# A nanobody against coenzyme PQQ synthesis protein D

An arginine stands out on one helix of coenzyme PQQ synthesis protein D from Lachnospiraceae, placing a positive charge beside a hydrophobic groove and an exposed strand edge. This surface is the target for a 122-residue nanobody. All structures and binding effects described here are computed, with none measured in the laboratory.

Target sequence: MRIKNGFFMREVAGKYVVVPVGAQTNEFKGMIQMNQTGAFLWKALERNLTEDALTKMMLDQYEMTEEQAKNDVHTFVTRLLEAGILEA

Starting nanobody: EVKLVESGGGLVQPGGSLRLSCAASGFIFSSFAMAWYRQTPGKQRDLVADISTGGITNYGDSVKGRFTISRDNTKNTVYLQMNSLKPEDTAVYYCTATESLRGRVQFDFFSWGQGTQVTVSS

Predicted starting complex, target first:
């Protein structure tokens, strides 16, 4: 799973904002605003990774249970897939 | 892909009524808060009304008592009933969808449509 080309992230006022650029401006009418934890997952998904790999990265970075990390990663990935931002 | 398509705009006389519809596809509609914004040339985009996933509504002061937002999760559609229309209501109306992820990973996903023109003039 990888973030499609054509999305740009910038930190603004303590949050992370993602907008479409180039060809994605015609495909995606929207934006995402996220916290630092969301940005961590986003940056990781700029490479091709599995949900399991993302879950391990979350567990390495944050104090949380494996169940919490799996649920958070799955929800994040599912929303990005539904939005057409992530390619499987 | 997330798509929002507004319809129901048009030309109407002052005191008239219009019902806007926003058909949504490409996402789990019941998981999104829905809203209507409007914009006139040279002005900022104003919140008109919003409706939560649980059906709780909120209205801009200038439309309270005249406009009603509603949603039908079985039809993936949000509506704006506009009554007692005034020339000041003339604008392009945009349907928006927002989903907020809660917990350690927090994000707000915002999506919007192309807009529908409402013109109120005699």
């Amino acid at each position: 799973m990888r973030i499609k080309n054509g999305f740009f992230m910038r930190e603004v006022a303590g949050k992370y904002v993602v907008v479409p650029v180039g060809a994605q401006t015609n495909e995606f009418k929207g934006m995402i605003q996220m916290n630092q934890t969301g940005a961590f997952l986003w940056k990781a998904l700029e490479r091709n990774l599995t949900e399991d790999a993302l879950t391990k990265m979350m567990l390495d970075q944050y104090e949380m249970t494996e169940e919490q990390a799996k649920n958070d990663v799955h929800t994040f990935v599912t929303r990005l897939l539904e939005a057409g931002i992530l390619e499987a | 892909e997330v798509k929002l398509v507004e319809s129901g705009g048009g030309l109407v006389q002052p005191g008239g009524s219009l019902r806007l519809s926003c058909a949504a596809s490409g996402f789990i509609f019941s998981s999104f808060a829905m809203a209507w914004y409007r914009q006139t040339p040279g002005k900022q985009r104003d919140l008109v009304a919003d409706i939560s996933t649980g059906g709780i509504t909120n209205y801009g002061d200038s439309v309270k008592g005249r406009f009603t937002i509603s949603r039908d999760n079985t039809k993936n559609t949000v509506y704006l009933q506009m009554n007692s229309l005034k020339p000041e209501d003339t604008a392009v109306y945009y349907c928006t969808a927002t989903e907020s992820l809660r917990g350690r990973v927090q994000f707000d996903f915002f999506s919007w449509g192309q807009g529908t023109q409402v013109t109120v003039s005699s």

Numbering is sequential along each chain and follows no antibody scheme. In the starting model, the binder's CDR3 loop runs along the target's strand, pairing its backbone with target M31, Q33 and N35. Binder V105, F107 and F109 face the groove, and binder E99 forms a salt bridge with that arginine, R79. Each trial makes swaps in the baseline, the best nanobody so far.

## The CDR3 strand and its surroundings

Would R104H + F110T be a step backward for this binder? No, the prediction is more like standing still. H104 keeps the backbone hydrogen bonds to target N35 and T37 and adds one to D72, but no longer rests against T37 or Y62. T110 keeps its backbone pairing with target M31 while giving up side-chain contact with M31 and Q33, and binder W112 also slips off M31. The surviving backbone bonds may explain the tolerance. Neither swap is kept.

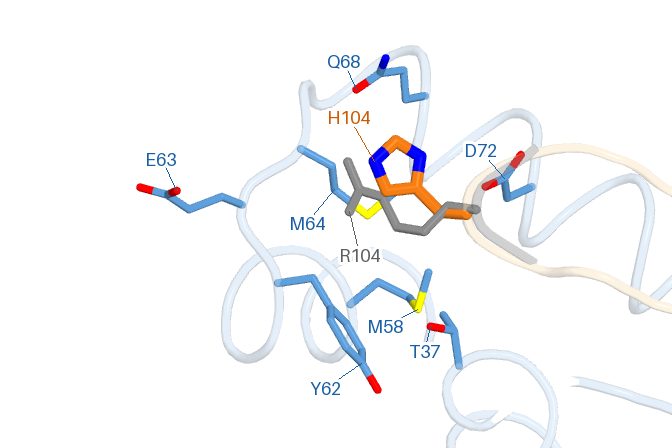
R104H is shown near target T37, Y62, M64 and D72, with the old side chain gray, the new one orange and target residues blue. The close-ups each come from a single predicted structure, whose polar contacts are dashed; the text counts only contacts that most of the models share.

Should Q106Y + F107H be considered a gain-of-binding variant? No, it loses a great deal of predicted binding. In the baseline, Q106 hydrogen-bonds to target N35 through its backbone, and F107 lies against target I32 and M34. The variant cannot be placed reliably, so its contacts are unknown. A polar histidine plausibly suits that greasy patch poorly, though the tyrosine may also contribute.

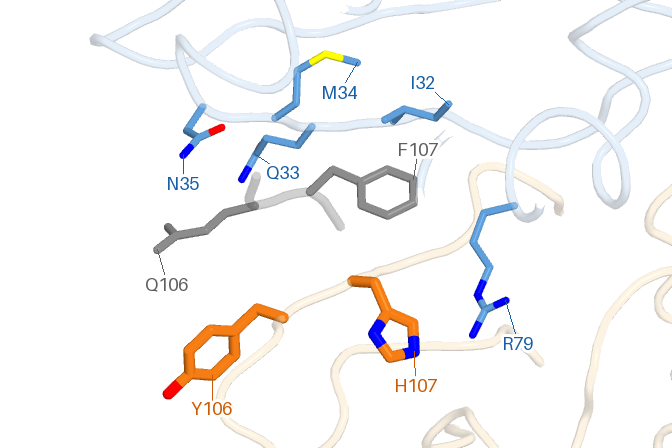
Q106Y + F107H is laid onto the baseline's pose beside target I32, Q33, M34, N35 and R79.

What is G26N + I28N likely to do to binding? Likely nothing, according to the model. Neither CDR1 position has a lasting contact beforehand. Afterward N26 only grazes target E82, N28 remains free, and binder E1 gains a backbone hydrogen bond with E82. These changes at the rim seem to count for little, and the baseline stays.

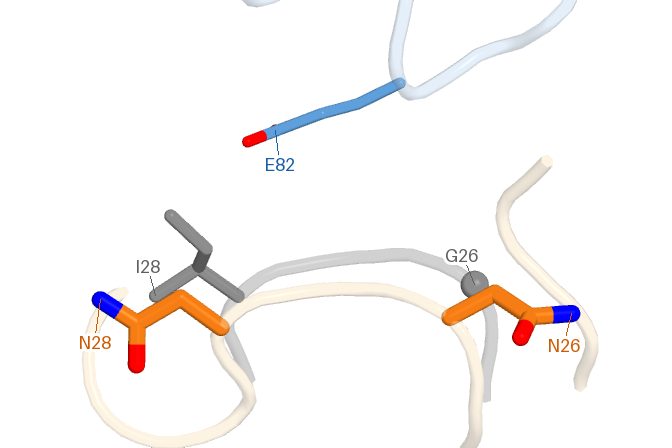
G26N + I28N is shown with target E82.

Does the F109Y variant hold on to the target more tightly? Seemingly not; its modelled grip stays similar. The ring still sits among target F28, I32 and A83, although it loses touch with I85. Tyrosine preserves phenylalanine's flat aromatic surface, and the site appears to accept the added hydroxyl without rewarding it. F109 remains.

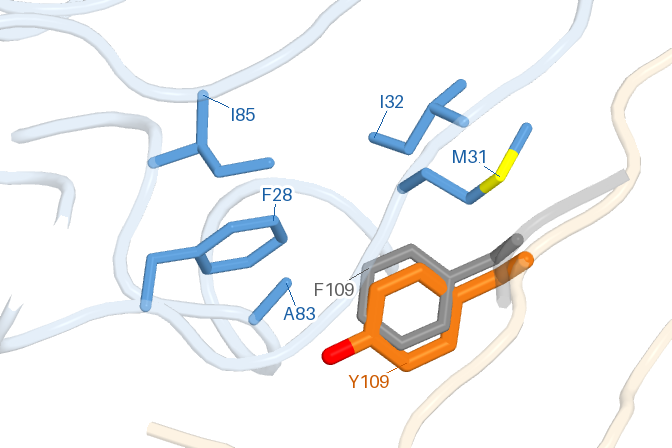
F109Y is shown among target F28, I32, A83 and I85.

Would G26H + S111D set this binder back? Yes, predicted binding worsens. G26 has no stable partner in the baseline, and S111 merely brushes target K29 and G30. The variant yields no dependable structure of the complex, and such faint starting contacts do not explain the loss.

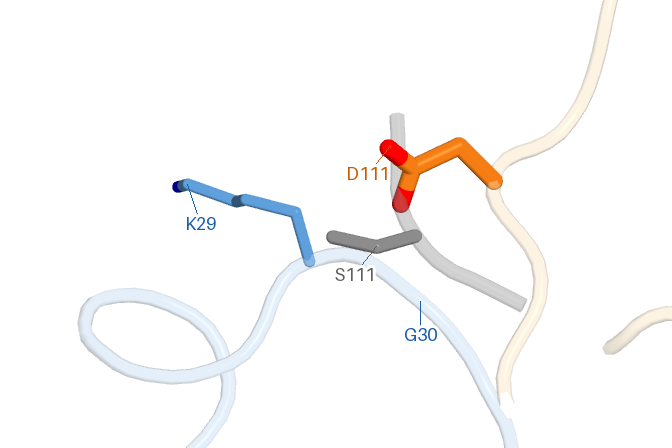
S111D is shown beside target K29 and G30.

## The CDR3 tip and the groove

Does R104K + V105P count as a gain-of-binding variant? No, it is computed to lose binding. The backbone of R104 hydrogen-bonds to target N35 and T37, while V105 nestles against target T37, D72 and F76. Where the new residues settle is uncertain. Lysine keeps the charge, but proline restricts the backbone and removes its amide hydrogen, so a distorted loop tip is one possible cause.

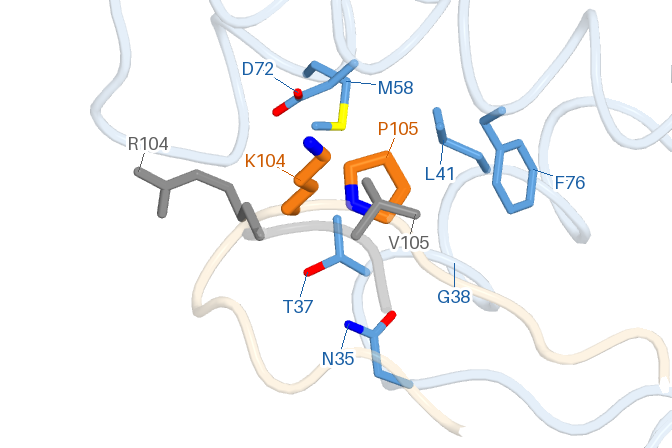
R104K + V105P is shown with target N35, T37, L41, D72 and F76.

What is D108I likely to do to binding? Likely diminish it, the prediction says. D108 meets the target through a backbone pairing with Q33, which isoleucine could in principle preserve. No trustworthy placement emerges for the variant, and the contacts leave this result unexplained.

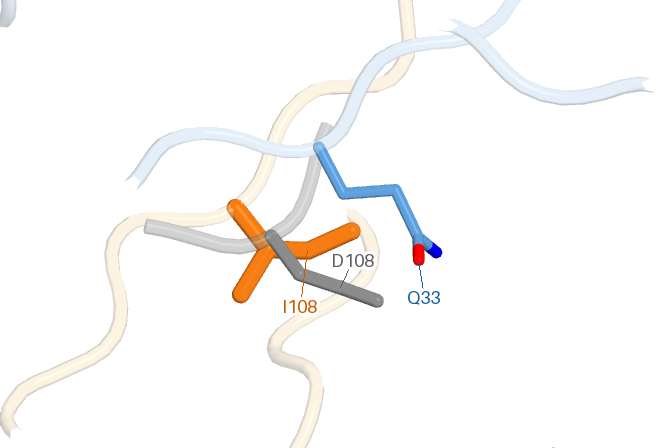
D108I is shown next to target Q33.

Does the V105L + F107K variant cling more tightly? Seemingly not; its predicted grip loosens sharply. V105 and F107 normally cover the groove from target F76 across to I32 and M34, and the variant finds no clear binding position. Burying lysine's charge there would be costly, and the longer leucine might crowd its neighbors, but the trial cannot separate these effects.

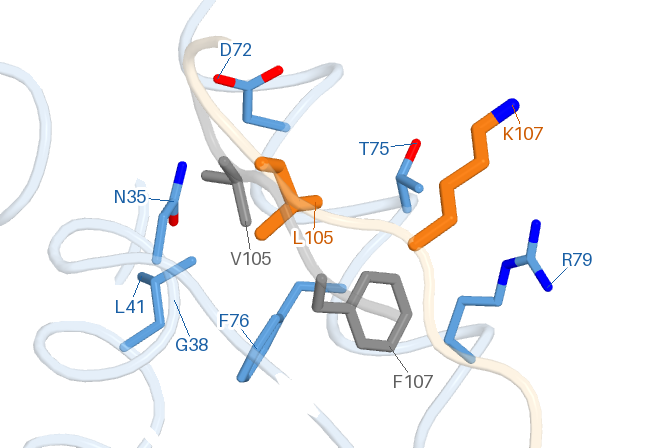
V105L + F107K is shown with target L41, D72, T75, F76 and R79.

Would I28T + F109G be a step backward? Yes, binding worsens in the model, and the complex becomes uncertain. Binder I28 has no regular contact to lose, whereas F109 fills the space among target F28, I32, A83 and I85. Glycine removes that side chain entirely and makes the backbone more flexible, so it is the likelier cause.

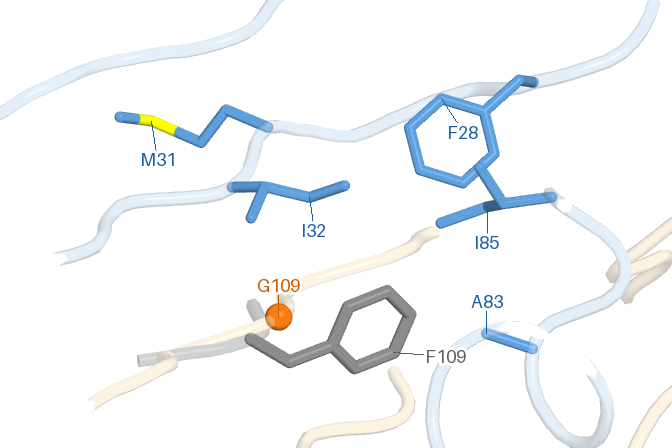
F109G is shown among target F28, I32, A83 and I85.

## The two faces of the paired strand

Should S31A + F110Q be considered a gain-of-binding variant? No, the computed effect is neutral. Binder position 31 makes no lasting contact with either side chain. Q110 behaves like the earlier threonine: backbone pairing with target M31 survives, side-chain contact with M31 and Q33 goes, and binder W112 leaves M31. The ring at 110 looks dispensable, though the baseline is unchanged.

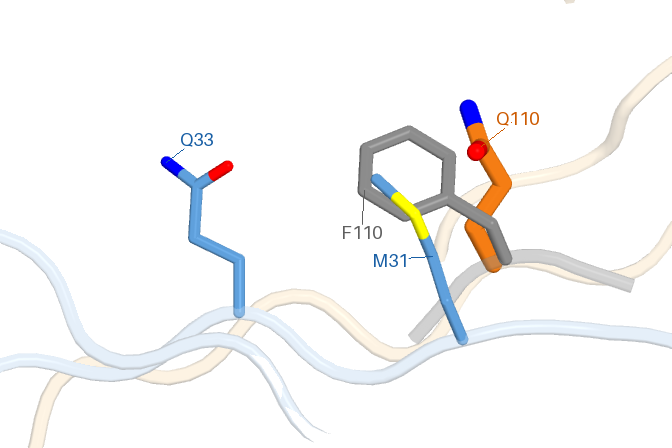
F110Q is shown with target M31 and Q33.

What is F107Y + D108Y likely to do to binding? It is predicted to weaken it. In the baseline, F107 presses against target I32 and M34, while D108 pairs with the backbone of target Q33. The variant's contacts cannot be read with confidence. A hydroxyl buried at 107 without a partner could be the problem, but either swap may be responsible.

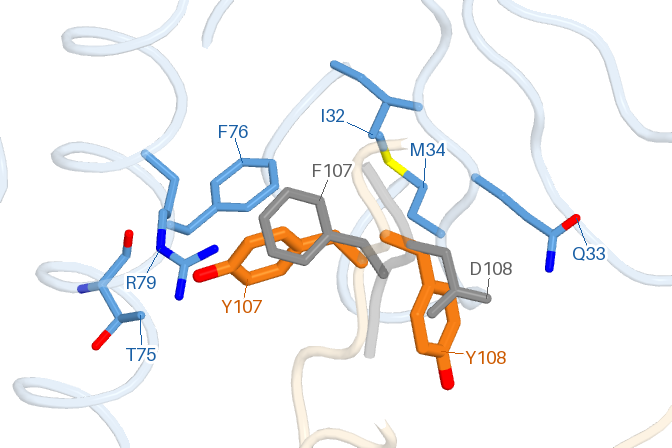
F107Y + D108Y is shown with target I32, Q33, M34, F76 and R79.

Does the F107E variant hold the target more firmly? Seemingly not; its modelled grip is far looser, with no well-defined complex. This lone swap shows that position 107 matters in its own right. Glutamate removes the ring from target I32 and M34 and brings a charge that prefers water, a cost that nearby target R79 apparently cannot repay.

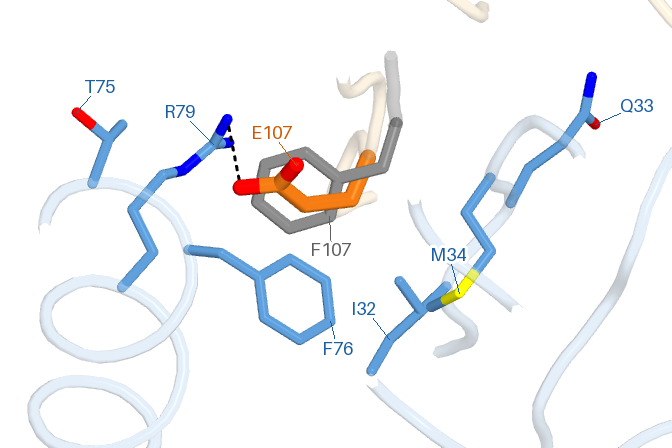
F107E is shown with target I32, M34, F76 and R79.

Would F110W be a setback for this binder? No, predicted binding stands still. Tryptophan reproduces the backbone bond with target M31 and the contacts with M31 and Q33. The larger ring finds no new partner, which may be why it adds nothing, and it is not carried forward.

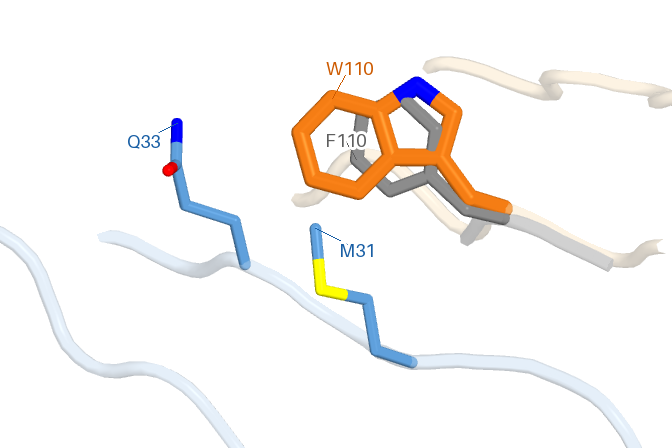
F110W is shown beside target M31 and Q33.

Is D108P + F109W a gain-of-binding variant? No, the model predicts a large loss and cannot settle on a bound arrangement. Proline lacks the amide hydrogen used in strand pairing, so it could disrupt the link between position 108 and target Q33. Tryptophan may also be too bulky for the space F109 occupies between target F28 and A83. Neither swap is tested alone.

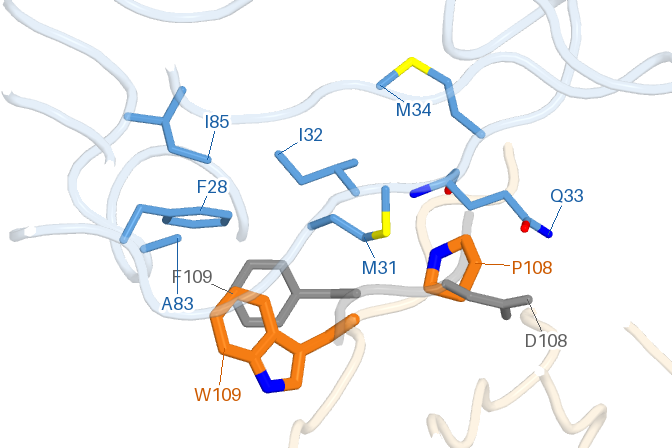
D108P + F109W is shown with target F28, I32, Q33, A83 and I85.

What is Q106E + F110Y likely to do to binding? Likely enhance it, by the model's estimate, and this variant becomes the baseline. E106 keeps all of glutamine's contacts with target N35. Y110 stays bonded to and resting on target M31 but leaves Q33. Elsewhere, binder E1 gains a backbone bond with target E82, and the binder's R104 side chain moves off target T37 and Y62. These shifts do not clearly explain the gain or assign it to either swap.

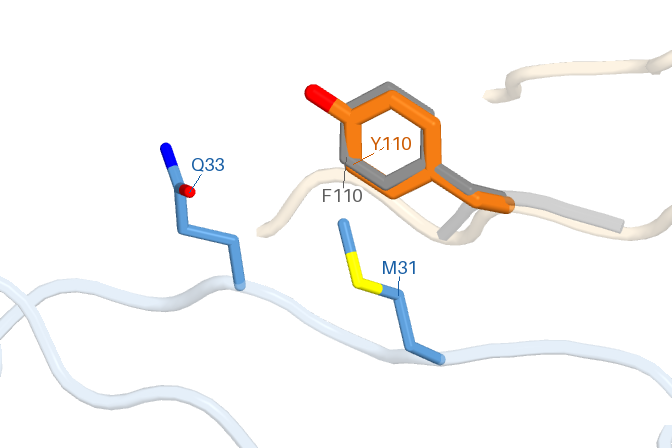
F110Y is shown with target M31 and Q33.

Does the D108Y + Y110Q variant hold on more tightly? Seemingly yes, its predicted grip tightens, and both swaps join E106 in the baseline. Backbone pairing with target Q33 and M31 persists, and Y108 now leans on the M31 side chain as position 110 lets go of it. Among other shifts, binder V105 gains contact with target F76, F109 loses target F28, and binder E99 comes close to the like-charged target E82.

Aromatic rings sit well against methionine, so 108 may be a useful place for one, although the swaps are not separated. The acceptance of Y108 here also points toward F107Y as the trouble in the earlier pair, with the caution that the backgrounds differ.

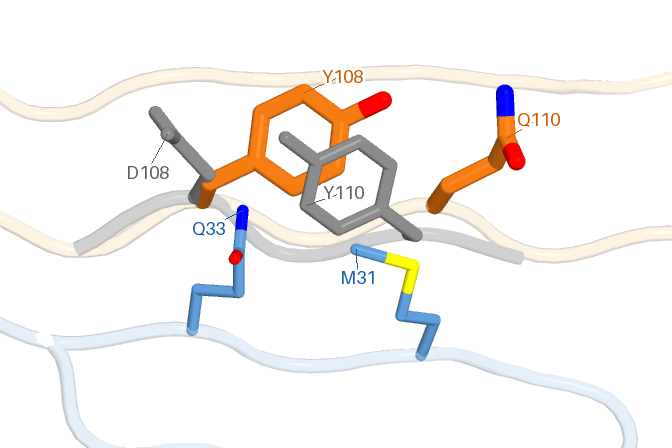
D108Y + Y110Q is shown beside target M31 and Q33.

## The helical side of the site

Would L101E be a step backward for this binder? No, its computed binding barely moves. E101 still touches target T75 and forms a salt bridge with R79, but binder E99 loses its own bridge to that arginine. One acid seems simply to replace another. Binder F27 and I28 also engage target A83 and E82 as contacts from the binder's N-terminus fall away. The baseline keeps L101.

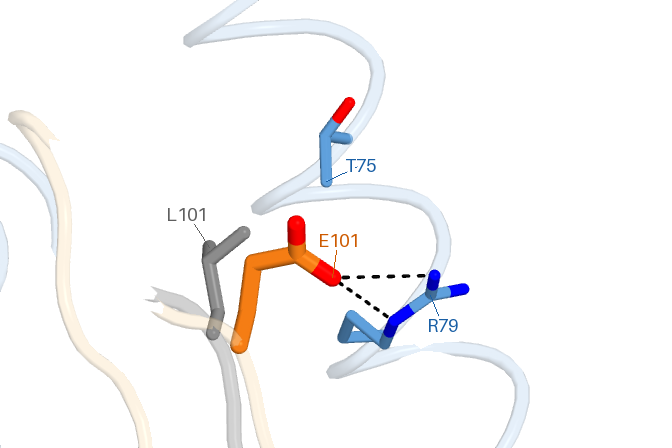
L101E is shown with target T75 and R79.

Should R104Y + F107M be considered a gain-of-binding variant? No, it loses predicted binding and is set aside. Y104 retains arginine's contacts, adding a backbone hydrogen bond to target D72 and contact with Y62. In this baseline F107 reaches target I32, M34, F76, R79 and L80, and methionine reaches all but L80. A flexible chain may fill the groove less well than a ring, although binder S111 also loses a hydrogen bond to target K29 and R104Y cannot be cleared of blame.

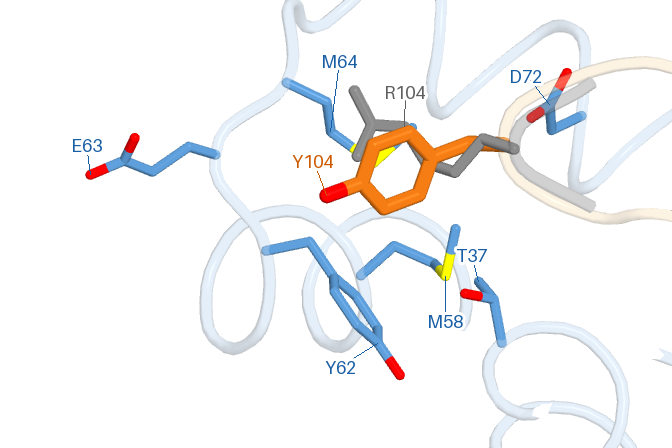
R104Y is shown with target T37, Y62, M64 and D72.

What is E99I likely to do to binding? It is expected to enhance it, and the swap enters the baseline. E99 has a salt bridge with target R79 but also lies near the negative charge of target E82. Isoleucine gives up the bridge and rests against both residues. Binder F27 and I28 meet target A83 and E82 in place of the N-terminal contacts, but the same shift accompanies L101E without a gain. Relief of charge repulsion, along with nonpolar contact against the helix, is therefore the more plausible explanation.

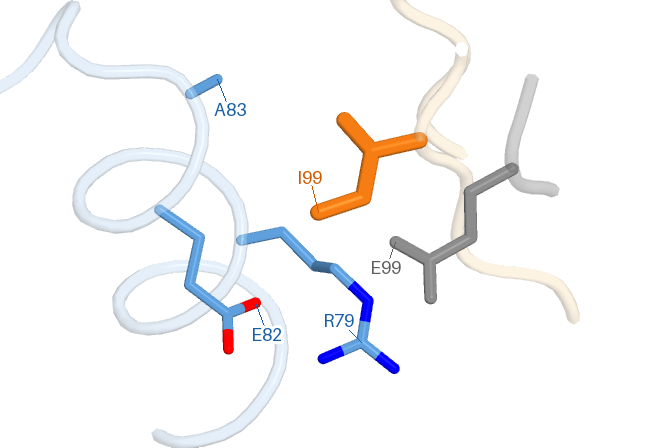
E99I is shown with target R79, E82 and A83.

## The whole interface

The best design carries E99I + Q106E + D108Y + F110Q relative to the start. Its predicted binding is far better, and its interface is modelled with confidence.

Final nanobody: EVKLVESGGGLVQPGGSLRLSCAASGFIFSSFAMAWYRQTPGKQRDLVADISTGGITNYGDSVKGRFTISRDNTKNTVYLQMNSLKPEDTAVYYCTATISLRGRVEFYFQSWGQGTQVTVSS

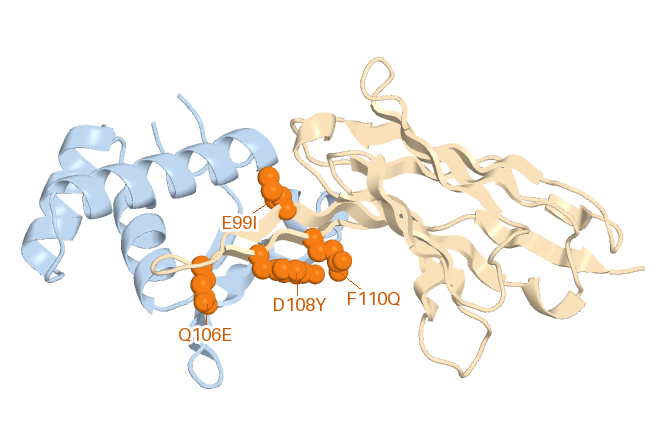
The final complex shows the target in pale blue and the binder in pale orange, with side chains that differ from the start as orange spheres.

The predictions favor a binder that extends the target's sheet, with the backbone of binder positions 106, 108, 110 and 112 pairing with target N35, Q33, M31 and K29. Position 110 accepts polar and aromatic side chains alike. Glutamate at 106 and tyrosine at 108 each belong to a favored pair of swaps, while isoleucine at 108 is disfavored. Proline at 105 or 108 appears only in poorer variants and is best avoided.

In the groove, the models prefer phenylalanine at 107: every variant that replaces it does worse, especially with histidine or a charged residue. They also favor phenylalanine or tyrosine at 109, and support keeping a compact valine at 105, though its replacements are tested only in pairs.

Along the helix, the predictions favor a nonpolar side chain such as isoleucine at 99, lying across target R79 and E82 with CDR1 alongside. An acid there can pair with the arginine, but it must also sit next to the target's glutamate.